# Editing an antibody Fv against an Anisakis simplex BTB domain-containing protein

The target was a BTB domain-containing protein from Anisakis simplex.

Target sequence: MFSQPSMIEAEKGIIEIMDSDYISVRAMLEYMYCGSTVKIENNVESVLALSEKYAIKPLKEFCGNYLASKINTNNLGETAAIAEMYSSIPLIKRCARYLSENRISVLRSKGWEELKKHNPELAIRLLEHSM

Starting Fv, numbered sequentially along each chain: VH: EVQLVQSGAEVKKPGASVKVSCKASGYTIAFSVTYWVRQAPGQGLEWIGEIGLSLRYINFNEKFKSRATLTVDTSTSTAYLELSSLRSEDTAVYYCARAGKDYYWGQGTLVTVSS VL: DIQMTQSPSSLSASVGDRVTITCKASQNINDVLAWFQQKPGKAPKGLIRSANTLLSGVPSRFSGSGSGTDFTLTISSLQPEDFATYYCQQSYSYPDTFGQGTKVEIK

In silico complex, binder last:
Amino acid sequence: MFSQPSMIEAEKGIIEIMDSDYISVRAMLEYMYCGSTVKIENNVESVLALSEKYAIKPLKEFCGNYLASKINTNNLGETAAIAEMYSSIPLIKRCARYLSENRISVLRSKGWEELKKHNPELAIRLLEHSM
Amino acid sequence: EVQLVQSGAEVKKPGASVKVSCKASGYTIAFSVTYWVRQAPGQGLEWIGEIGLSLRYINFNEKFKSRATLTVDTSTSTAYLELSSLRSEDTAVYYCARAGKDYYWGQGTLVTVSS
Amino acid sequence: DIQMTQSPSSLSASVGDRVTITCKASQNINDVLAWFQQKPGKAPKGLIRSANTLLSGVPSRFSGSGSGTDFTLTISSLQPEDFATYYCQQSYSYPDTFGQGTKVEIK
């Protein structure tokens, strides 16, 4: 019915990611073998990191879209940094859209000041895109 | 006064390639996402892919990924779609569009693939 | 791929009528849905983004609603220039996909 080599390959993958958070690894495995997203919502950034590391496109897209649904004025800068760090196309697109719709509020936020301080090139690119 | 002006109609033989241009004015093309869609005669719309220079990505419909190339020449404000290994089912009107806060579409480019 | 199903495929209406077009996604797309209008021989024109946000220059008689899987485009008082084909599009999950279209014809 289901391929046993797939489970063996997953166990080998666990060995290779033992330097990662156990809960996030477990959430990833539950997604891959059961389709469950329940544990992902509690560990989204860490699961996004794992999905990028292991090139799991559907999981990466799910995590990016989940984070996008949570964007607000205060977290826009941090969320954009996460999107760049893990190369999440859906998430960076939604950050740019949010900035274009909420420019003044975002630019006055503490989160934006932190982005400018720690990743000024990303801040510039987001402003240019949202023009 | 955002405007997208596409290259003219093309007739190609199967196996050839086509390169459709999309010249943008009224905005900075490098700061927007350029979106490509096609419409076969009497059919609906089909997304081909998109390119966003400032956000540093290109993304394709897997159907076209092996045959399609998306580029932007910022010096001429022109986006390009190149589609290779043409087949008769590639006969369609090809549209570029600016995706972002608003949507603006080019006038379309008819590509006819016939033996 | 996310399937987008529009209803009805076509409808006939008179000037002044309220027209409702629905679009159903095969899975959750949150609010990442746009509506386009296309007249014969012309490029599509954007109407709505993000399910309910009216684009610049679009008359206020157009409105959008919905989230998740069920979405609606409403024309509150149909005008002669509104006879066209309408498409929904999701861009939540790659590849972007369009509904099959709804043709609005004069009665």
């Amino acid at each position: 019915m289901f391929s046993q080599p797939s489970m063996i390959e997953a166990e080998k993958g666990i060995i290779e990611i033992m330097d990662s958070d156990y809960i996030s690894v477990r959430a990833m495995l539950e997604y891959m073998y059961c389709g469950s997203t329940v544990k992902i919502e509690n560990n989204v950034e860490s699961v996004l990191a794992l999905s990028e590391k292991y090139a799991i496109k559907p999981l990466k897209e799910f995590c990016g879209n989940y984070l996008a649904s949570k964007i607000n004025t205060n977290n826009l800068g941090e969320t954009a940094a996460i999107a760049e760090m893990y190369s999440s196309i859906p998430l960076i697109k939604r950050c740019a859209r949010y900035l274009s719709e909420n420019r003044i509020s975002v630019l006055r936020s503490k989160g934006w000041e932190e982005l400018k301080k720690h990743n000024p090139e990303l801040a510039i690119r987001l402003l240019e895109h949202s023009m | 006064e955002v405007q997208l002006v596409q290259s003219g109609a093309e007739v190609k033989k199967p196996g050839a390639s086509v390169k459709v241009s999309c010249k943008a004015s009224g905005y900075t093309i490098a700061f927007s996402v350029t979106y490509w869609v096609r419409q076969a005669p009497g059919q609906g719309l089909e997304w081909i892919g998109e390119i966003g220079l400032s956000l540093r990505y290109i993304n394709f419909n897997e159907k076209f990924k092996s045959r399609a190339t998306l580029t932007v020449d910022t010096s001429t404000s022109t986006a390009y779609l190149e589609l290779s290994s043409l087949r008769s089912e590639d006969t369609a009107v090809y549209y570029c569009a600016r995706a972002g806060k608003d949507y603006y579409w080019g006038q379309g480019t008819l590509v006819t693939v016939s033996s | 791929d996310i399937q987008m199903t529009q209803s009805p495929s076509s409808l006939s209406a008179s000037v002044g009528d309220r027209v409702t077009i629905t679009c159903k996604a095969s899975q959750n797309i949150n609010d990442v849905l746009a509506w386009f209008q296309q007249k014969p021989g012309k490029a599509p024109k954007g109407l709505i983004r993000s399910a309910n946000t009216l684009l610049s220059g679009v008359p206020s008689r157009f409105s959008g609603s919905g989230s998740g899987t069920d979405f609606t485009l409403t024309i509150s008082s149909l005008q002669p220039e509104d006879f066209a084909t309408y498409y929904c599009q999701q861009s939540y999950s790659y590849p972007d996909t369009f509904g099959q279209g709804t043709k609005v014809e004069i009665k």

All structures, and every gain, loss or lack of change in binding, were computed rather than measured.

## Step 1. Heavy-chain Ser54Asp

The starting design served as the first template. Ser54Asp replaced a heavy-chain CDR-H2 serine that hydrogen-bonded to target His129. The edit hurt predicted binding and was dropped. The variant could not be placed reliably on the target; a small neutral hydroxyl may have suited this site better than a carboxylate.

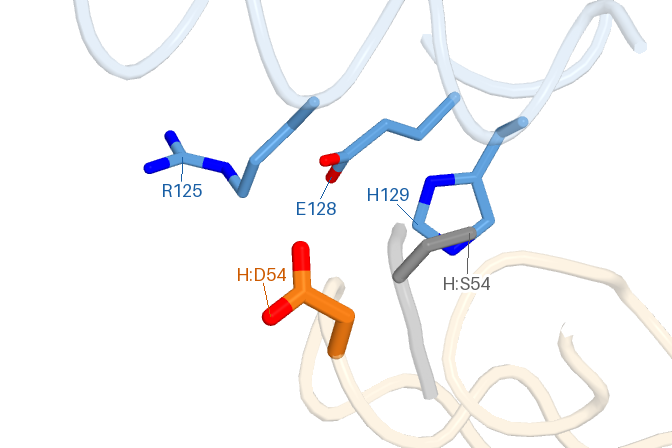
Heavy-chain Ser54Asp, with the old side chain gray, the new one orange, and target Arg125, Glu128 and His129 blue. Here and below, any dashes link polar atoms that lie close in one sampled model; some don't hold up in repeat predictions, and the text doesn't count them.

## Step 2. Heavy-chain Leu55Glu and Arg56Lys, light-chain Tyr94Phe

Heavy-chain Leu55 rested against target Ile92, Lys93, Ala96 and His129, and its neighbor Arg56 against the like-charged target Arg125. Light-chain Tyr94, in CDR-L3, touched target Ile89 and hydrogen-bonded to Lys93 and, through its backbone, Glu61.

With these three edits, the modelled complex weakened, and the template stayed. No dependable structure emerged. Putting a charge into leucine's largely nonpolar site was one plausible cost, though no edit was isolated.

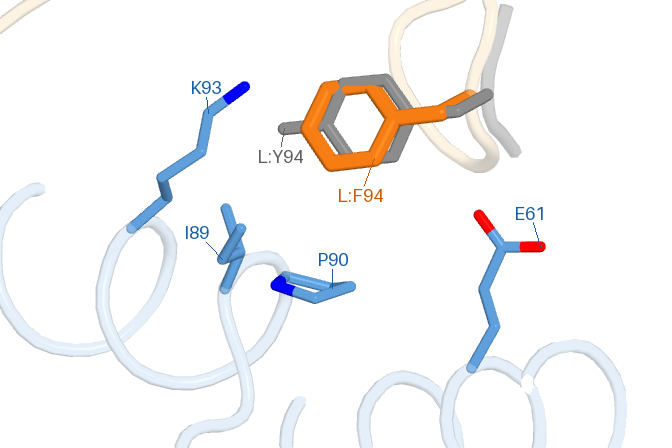
Light-chain Tyr94Phe overlaid on the template's pose, with target Glu61, Ile89, Pro90 and Lys93.

## Step 3. Heavy-chain Leu55Val and Lys101Phe, light-chain Val32Tyr

These edits shortened the well-packed heavy-chain Leu55 and put rings at two marginal contacts: heavy-chain Lys101 (CDR-H3) grazed target Ser100, and light-chain Val32 (CDR-L1) grazed target Arg94. The combination appeared to impair predicted binding and was discarded. Its placement was uncertain, so lost packing could not be distinguished from added bulk.

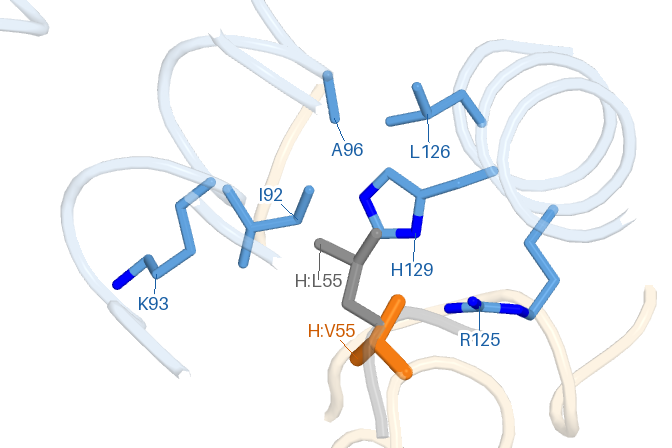
Heavy-chain Leu55Val overlaid on the template's pose, among target residues including Ile92, Ala96 and His129.

## Step 4. Heavy-chain Val33Thr, light-chain Tyr92Asn and Ser93His

Heavy-chain Val33, in CDR-H1, brushed target His129. Light-chain Tyr92 lay against target Asn65 and made a backbone hydrogen bond to it, while light-chain Ser93 hydrogen-bonded to target Glu61.

The prediction, in short, was likely worse binding, and the template stood. The new contacts were unresolved, although replacing the serine may have cost its hydrogen bond.

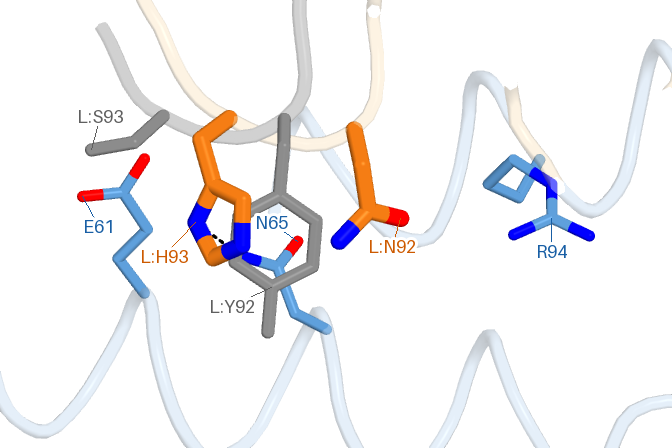
Light-chain Tyr92Asn and Ser93His with target Glu61, Asn65 and Arg94.

## Step 5. Heavy-chain Ser32Leu

Ser32Leu enlarged a heavy-chain CDR-H1 residue that only just reached target His129. According to the prediction, it made the binder worse at holding the target, and it was not kept. No trustworthy arrangement was found, and the faint original contact did not explain the loss.

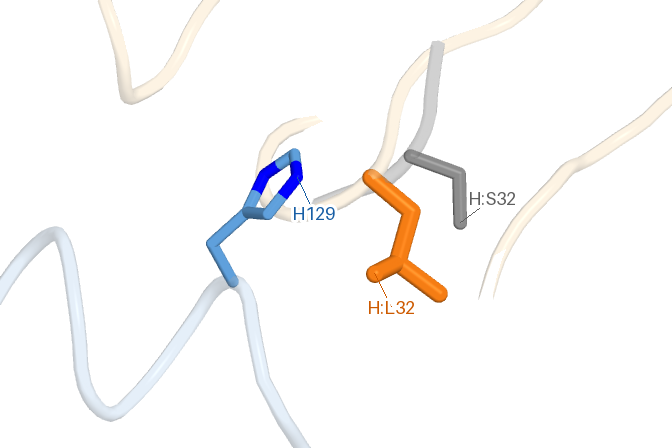
Heavy-chain Ser32Leu with target His129.

## Step 6. Heavy-chain Phe31Tyr, light-chain Ser93His and Tyr94Ile

Heavy-chain Phe31, in CDR-H1, leaned on target Glu128 and hydrogen-bonded through its backbone to His129. Both light-chain residues bonded to target Glu61, and the tyrosine also reached Ile89 and Lys93.

With these edits in place, the target was predicted to be engaged less well than by the template, which was retained. The geometry was unsettled. Light-chain Ser93His had now appeared in two losing combinations, but never alone.

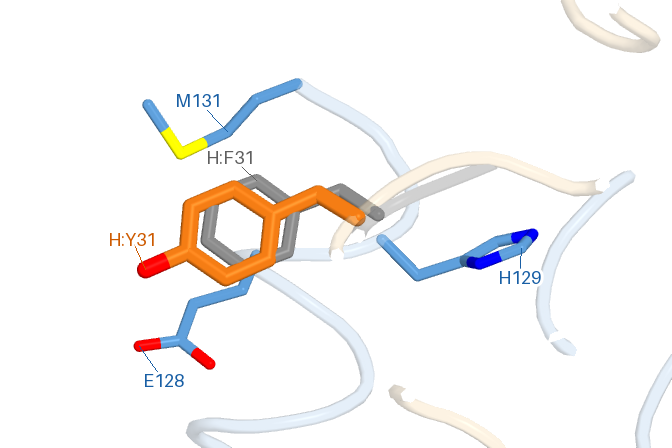
Heavy-chain Phe31Tyr with target Glu128, His129 and Met131.

## Step 7. Light-chain Tyr94Glu

Tyr94Glu put an acid in place of the light-chain aromatic side chain that contacted target Ile89 and Lys93. The edit greatly helped predicted binding, and the variant became the template.

Glu94 gave up those contacts, kept the backbone hydrogen bond to target Glu61 and formed a salt bridge with target Lys57. A close approach between that lysine and heavy-chain Lys65 also disappeared. The gain probably came from giving a positive target residue a complementary partner in place of a repulsive neighbor.

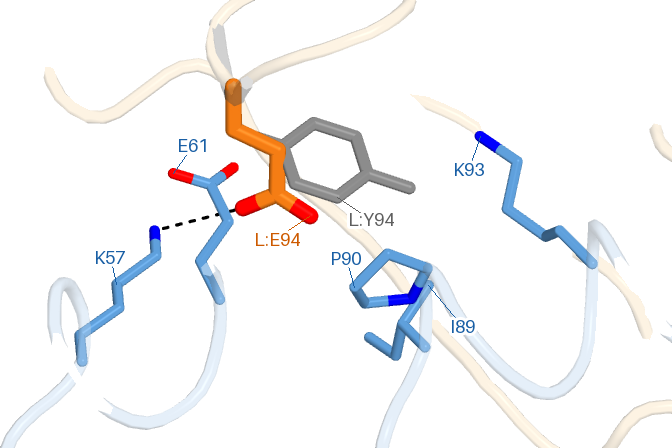
Light-chain Tyr94Glu with target Lys57, Glu61, Ile89, Pro90 and Lys93.

## Step 8. Light-chain Tyr92Trp

Tyr92Trp enlarged the light-chain ring lying against target Asn65. The modelled complex held about as well as before, so the template was unchanged. Tryptophan maintained that contact, while heavy-chain Phe31 lost its backbone bond to target His129 and heavy-chain Leu55 lost touch with target Ile92. The larger ring apparently offered no net advantage.

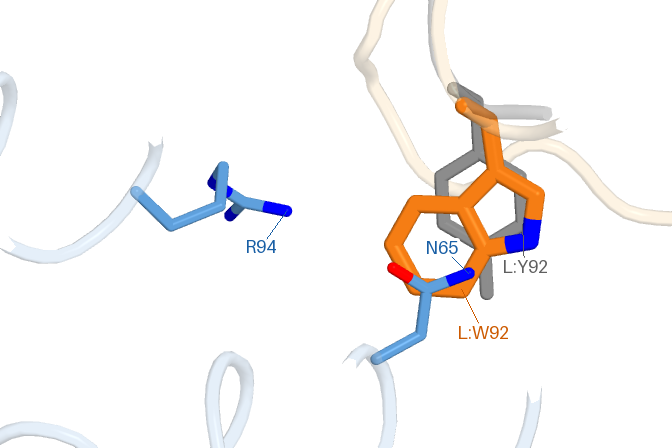
Light-chain Tyr92Trp with target Asn65 and Arg94.

## Step 9. Light-chain Asn30Gly

Asn30Gly removed a light-chain CDR-L1 side chain that had no persistent contact with the target. It appeared to have essentially no effect on predicted binding and was not adopted. Glycine likewise found no lasting partner, suggesting that the position lay outside the working interface.

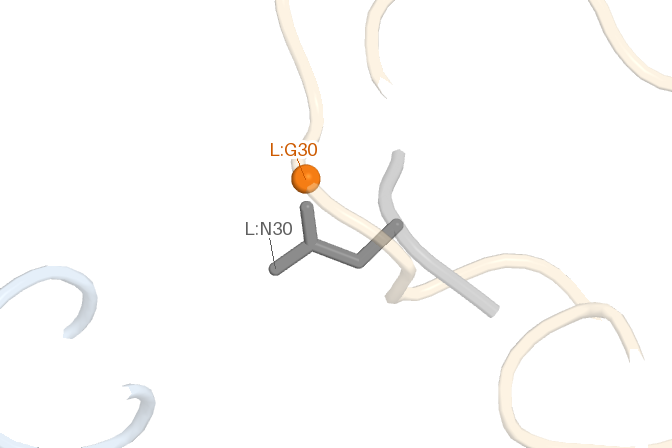
Light-chain Asn30Gly, with no target residue near enough to draw.

## Step 10. Heavy-chain Val33Glu and Gly52Ala, light-chain Tyr92Leu

Heavy-chain Val33 skimmed target His129, heavy-chain Gly52 in CDR-H2 had no regular partner, and light-chain Tyr92 rested on target Asn65. In brief, the prediction was likely better binding, and all three edits entered the template.

Glu33 lightly touched target Lys93 and His129, and Ala52 just reached His129. Leu92 preserved the packing against target Asn65 and made a backbone hydrogen bond to it, while heavy-chain Tyr57 gained contact with target Ile92. A snugger fit around CDR-H2 may have contributed, but no single edit could be credited.

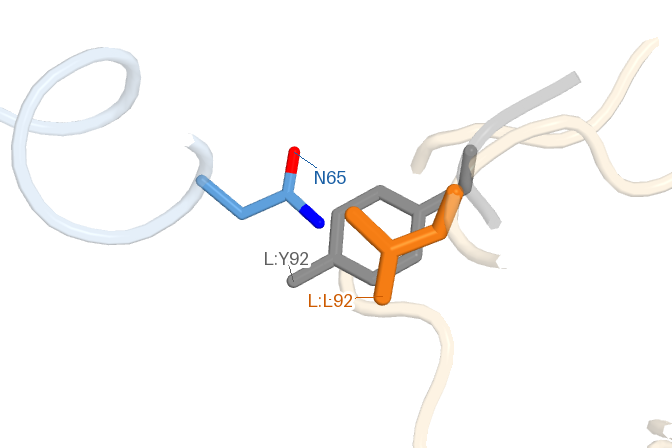
Light-chain Tyr92Leu with target Asn65.

## Step 11. Heavy-chain Phe31Lys

Phe31Lys placed a flexible cation where the heavy-chain phenylalanine met target Glu128 and made a backbone bond to His129. According to the prediction, the binder became better at holding the target, and this variant became the template.

Lys31 retained both contacts and added a backbone-to-backbone hydrogen bond with target Ser130. Heavy-chain Arg98 also bonded to that serine's backbone, and heavy-chain Lys101 settled against target Met131. Lysine may have suited the acidic surroundings, but it formed no salt bridge; closer engagement of the target's C-terminal tail seemed the likelier reason.

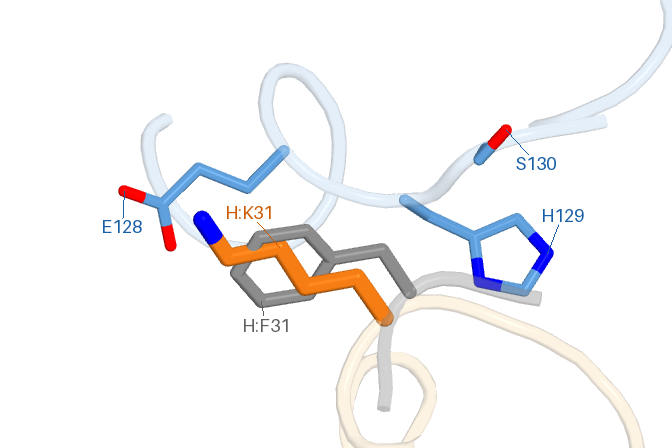
Heavy-chain Phe31Lys with target Glu128, His129 and Ser130.

## Step 12. Heavy-chain Arg56Gly

Arg56Gly removed a heavy-chain side chain that, in this template, formed a salt bridge with target Glu121 while lying against target Arg125. With glycine in place, predicted engagement was far worse than the template's, and the edit was rejected.

Gly56 made no stable contact. Heavy-chain Leu55 lost target Ile92 and Ala96, and heavy-chain Arg98 lost its bond to the target Ser130 backbone. New packing against target Lys93, Arg94 and Glu101 did not compensate. The arginine's bridge and packing probably outweighed its like-charge repulsion, and glycine may also have loosened the loop.

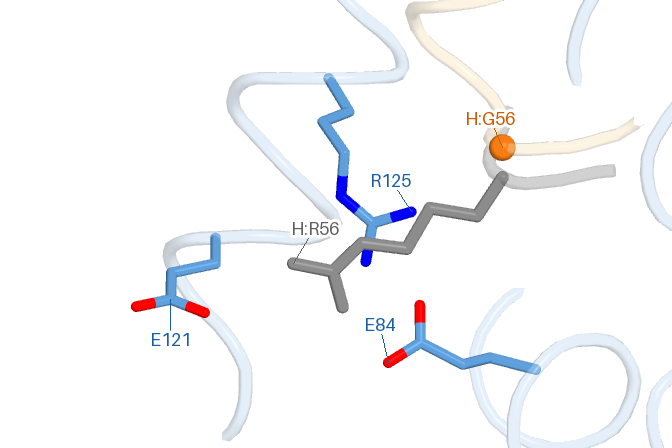
Heavy-chain Arg56Gly with target Glu84, Glu121 and Arg125.

## Step 13. Heavy-chain Arg56Tyr, light-chain Ser50Ala and Leu92Lys

Heavy-chain Arg56 paired with target Glu121, light-chain Ser50 in CDR-L2 hydrogen-bonded to target Arg97, and light-chain Leu92 touched target Asn65. Together the edits severely hurt predicted binding and were dropped. No credible binding mode remained. Tyrosine could not supply the salt bridge, nor alanine a side-chain hydrogen bond, so several losses may have added up.

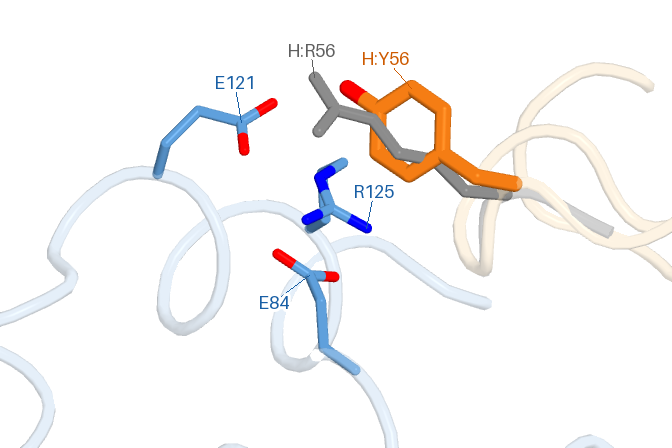
Heavy-chain Arg56Tyr overlaid on the template's pose, with target Glu84, Glu121 and Arg125.

## Step 14. Heavy-chain Glu50Ile

Glu50Ile substituted a branched hydrocarbon for the heavy-chain CDR-H2 acid that formed a salt bridge with target Lys93. Owing to this edit, the modelled complex weakened sharply, and the template was kept. Although the variant's contacts could not be established, leaving the lysine without its countercharge was a likely cause.

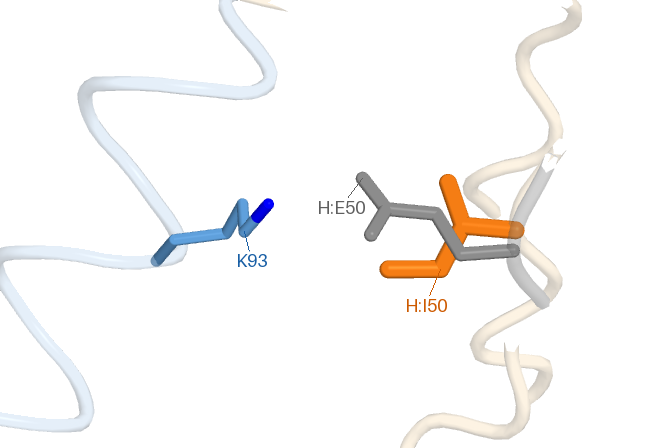
Heavy-chain Glu50Ile overlaid on the template's pose, with target Lys93.

## Step 15. Heavy-chain Leu55Tyr

Leu55Tyr introduced a ring where the heavy-chain leucine nestled among target Ile92, Ala96 and His129. It appeared to impair predicted binding greatly and was set aside. The variant had no well-defined position on the target. The site probably required leucine's size and shape, in keeping with the earlier losses involving glutamate and valine.

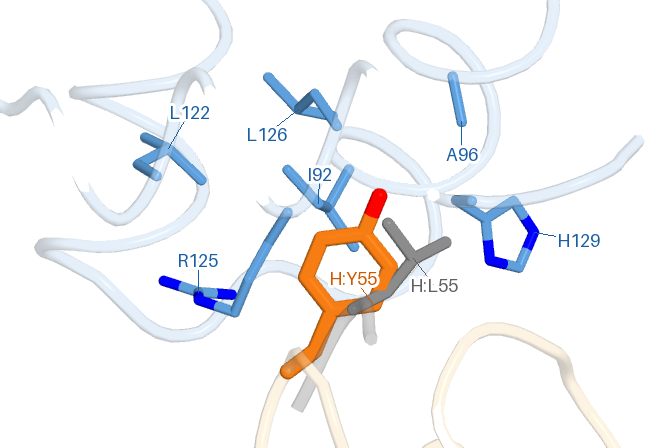
Heavy-chain Leu55Tyr overlaid on the template's pose, among target residues including Ile92, Ala96, Leu126 and His129.

## Step 16. Light-chain Glu94Pro

Glu94Pro replaced the light-chain acid that paired with target Lys57 and made a backbone bond to Glu61. The computed verdict was likely worse binding, so glutamate stayed. Pro94 merely grazed target Glu61, and heavy-chain Arg98 lost its bond to the target Ser130 backbone. Proline's lack of both a charge and a backbone NH plausibly explained the local losses.

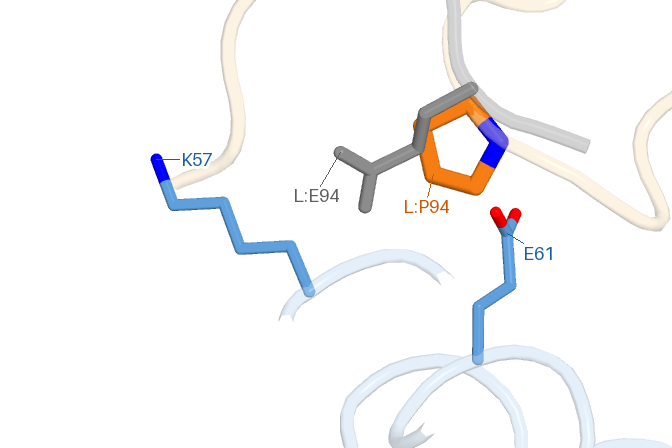
Light-chain Glu94Pro with target Lys57 and Glu61.

## Step 17. Heavy-chain Ala52Met and Leu55Met, light-chain Leu92Ile

Heavy-chain Ala52 had no consistent contact in this template, heavy-chain Leu55 met target Ile92, Ala96 and His129, and light-chain Leu92 met target Asn65. According to the prediction, the edits made the binder far worse at holding the target, and the template remained. No reliable structure showed why. All three residues stayed nonpolar, which suggested a problem of size or shape.

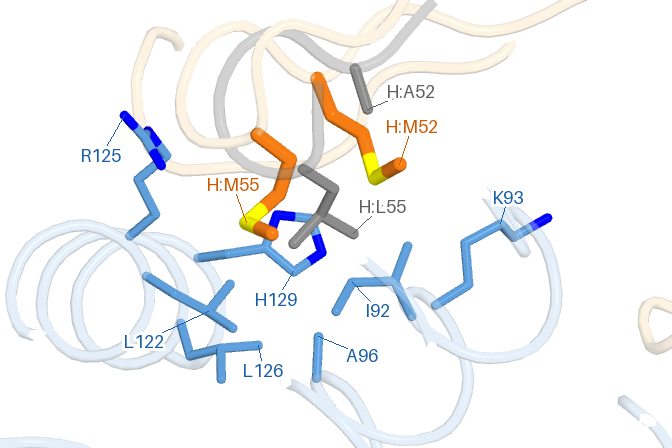
Heavy-chain Leu55Met and Ala52Met among target residues including Ile92, Lys93, Ala96 and His129.

## The resulting design

The best design came from step 11 and carried heavy-chain Phe31Lys, Val33Glu and Gly52Ala with light-chain Tyr92Leu and Tyr94Glu. It was predicted to bind far better than the start, with moderate confidence in the modelled interface.

Final Fv: VH: EVQLVQSGAEVKKPGASVKVSCKASGYTIAKSETYWVRQAPGQGLEWIGEIALSLRYINFNEKFKSRATLTVDTSTSTAYLELSSLRSEDTAVYYCARAGKDYYWGQGTLVTVSS VL: DIQMTQSPSSLSASVGDRVTITCKASQNINDVLAWFQQKPGKAPKGLIRSANTLLSGVPSRFSGSGSGTDFTLTISSLQPEDFATYYCQQSLSEPDTFGQGTKVEIK

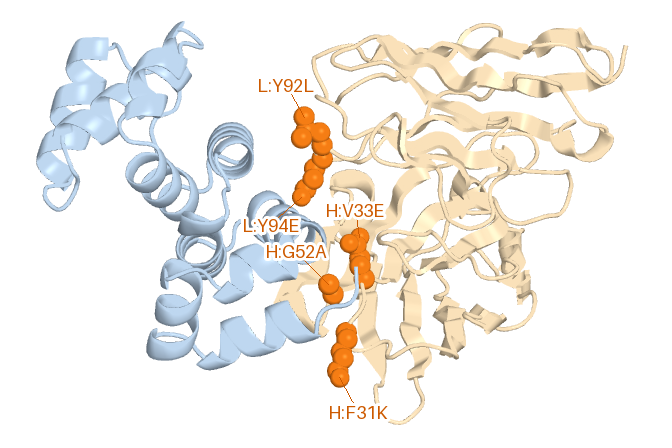
The final complex, with the target pale blue, the binder pale orange and side chains that differ from the start as orange spheres.

## What this target wanted from a binder

The predictions favored complementary charges along the target's helices: light-chain Glu94 for target Lys57, heavy-chain Glu50 for target Lys93, and heavy-chain Arg56 for target Glu121. A single edit supported each pairing.

In heavy-chain CDR-H2, they favored a small neutral hydrogen-bonding residue at 54 for target His129 and leucine at 55 against target Ile92 and Ala96. Heavy-chain Tyr57 added packing but was never varied. At the target's tail, heavy-chain position 31 did better with lysine than phenylalanine. Light-chain position 92 was more permissive, meeting target Asn65 with tyrosine, tryptophan or leucine.

The predictions argued against removing the salt bridges, and against aspartate at heavy-chain 54, leucine at heavy-chain 32, tyrosine at heavy-chain 55 and proline at light-chain 94. Replacing the hydrogen-bonding light-chain Ser50 or Ser93 also looked risky, though that evidence came only from combined edits.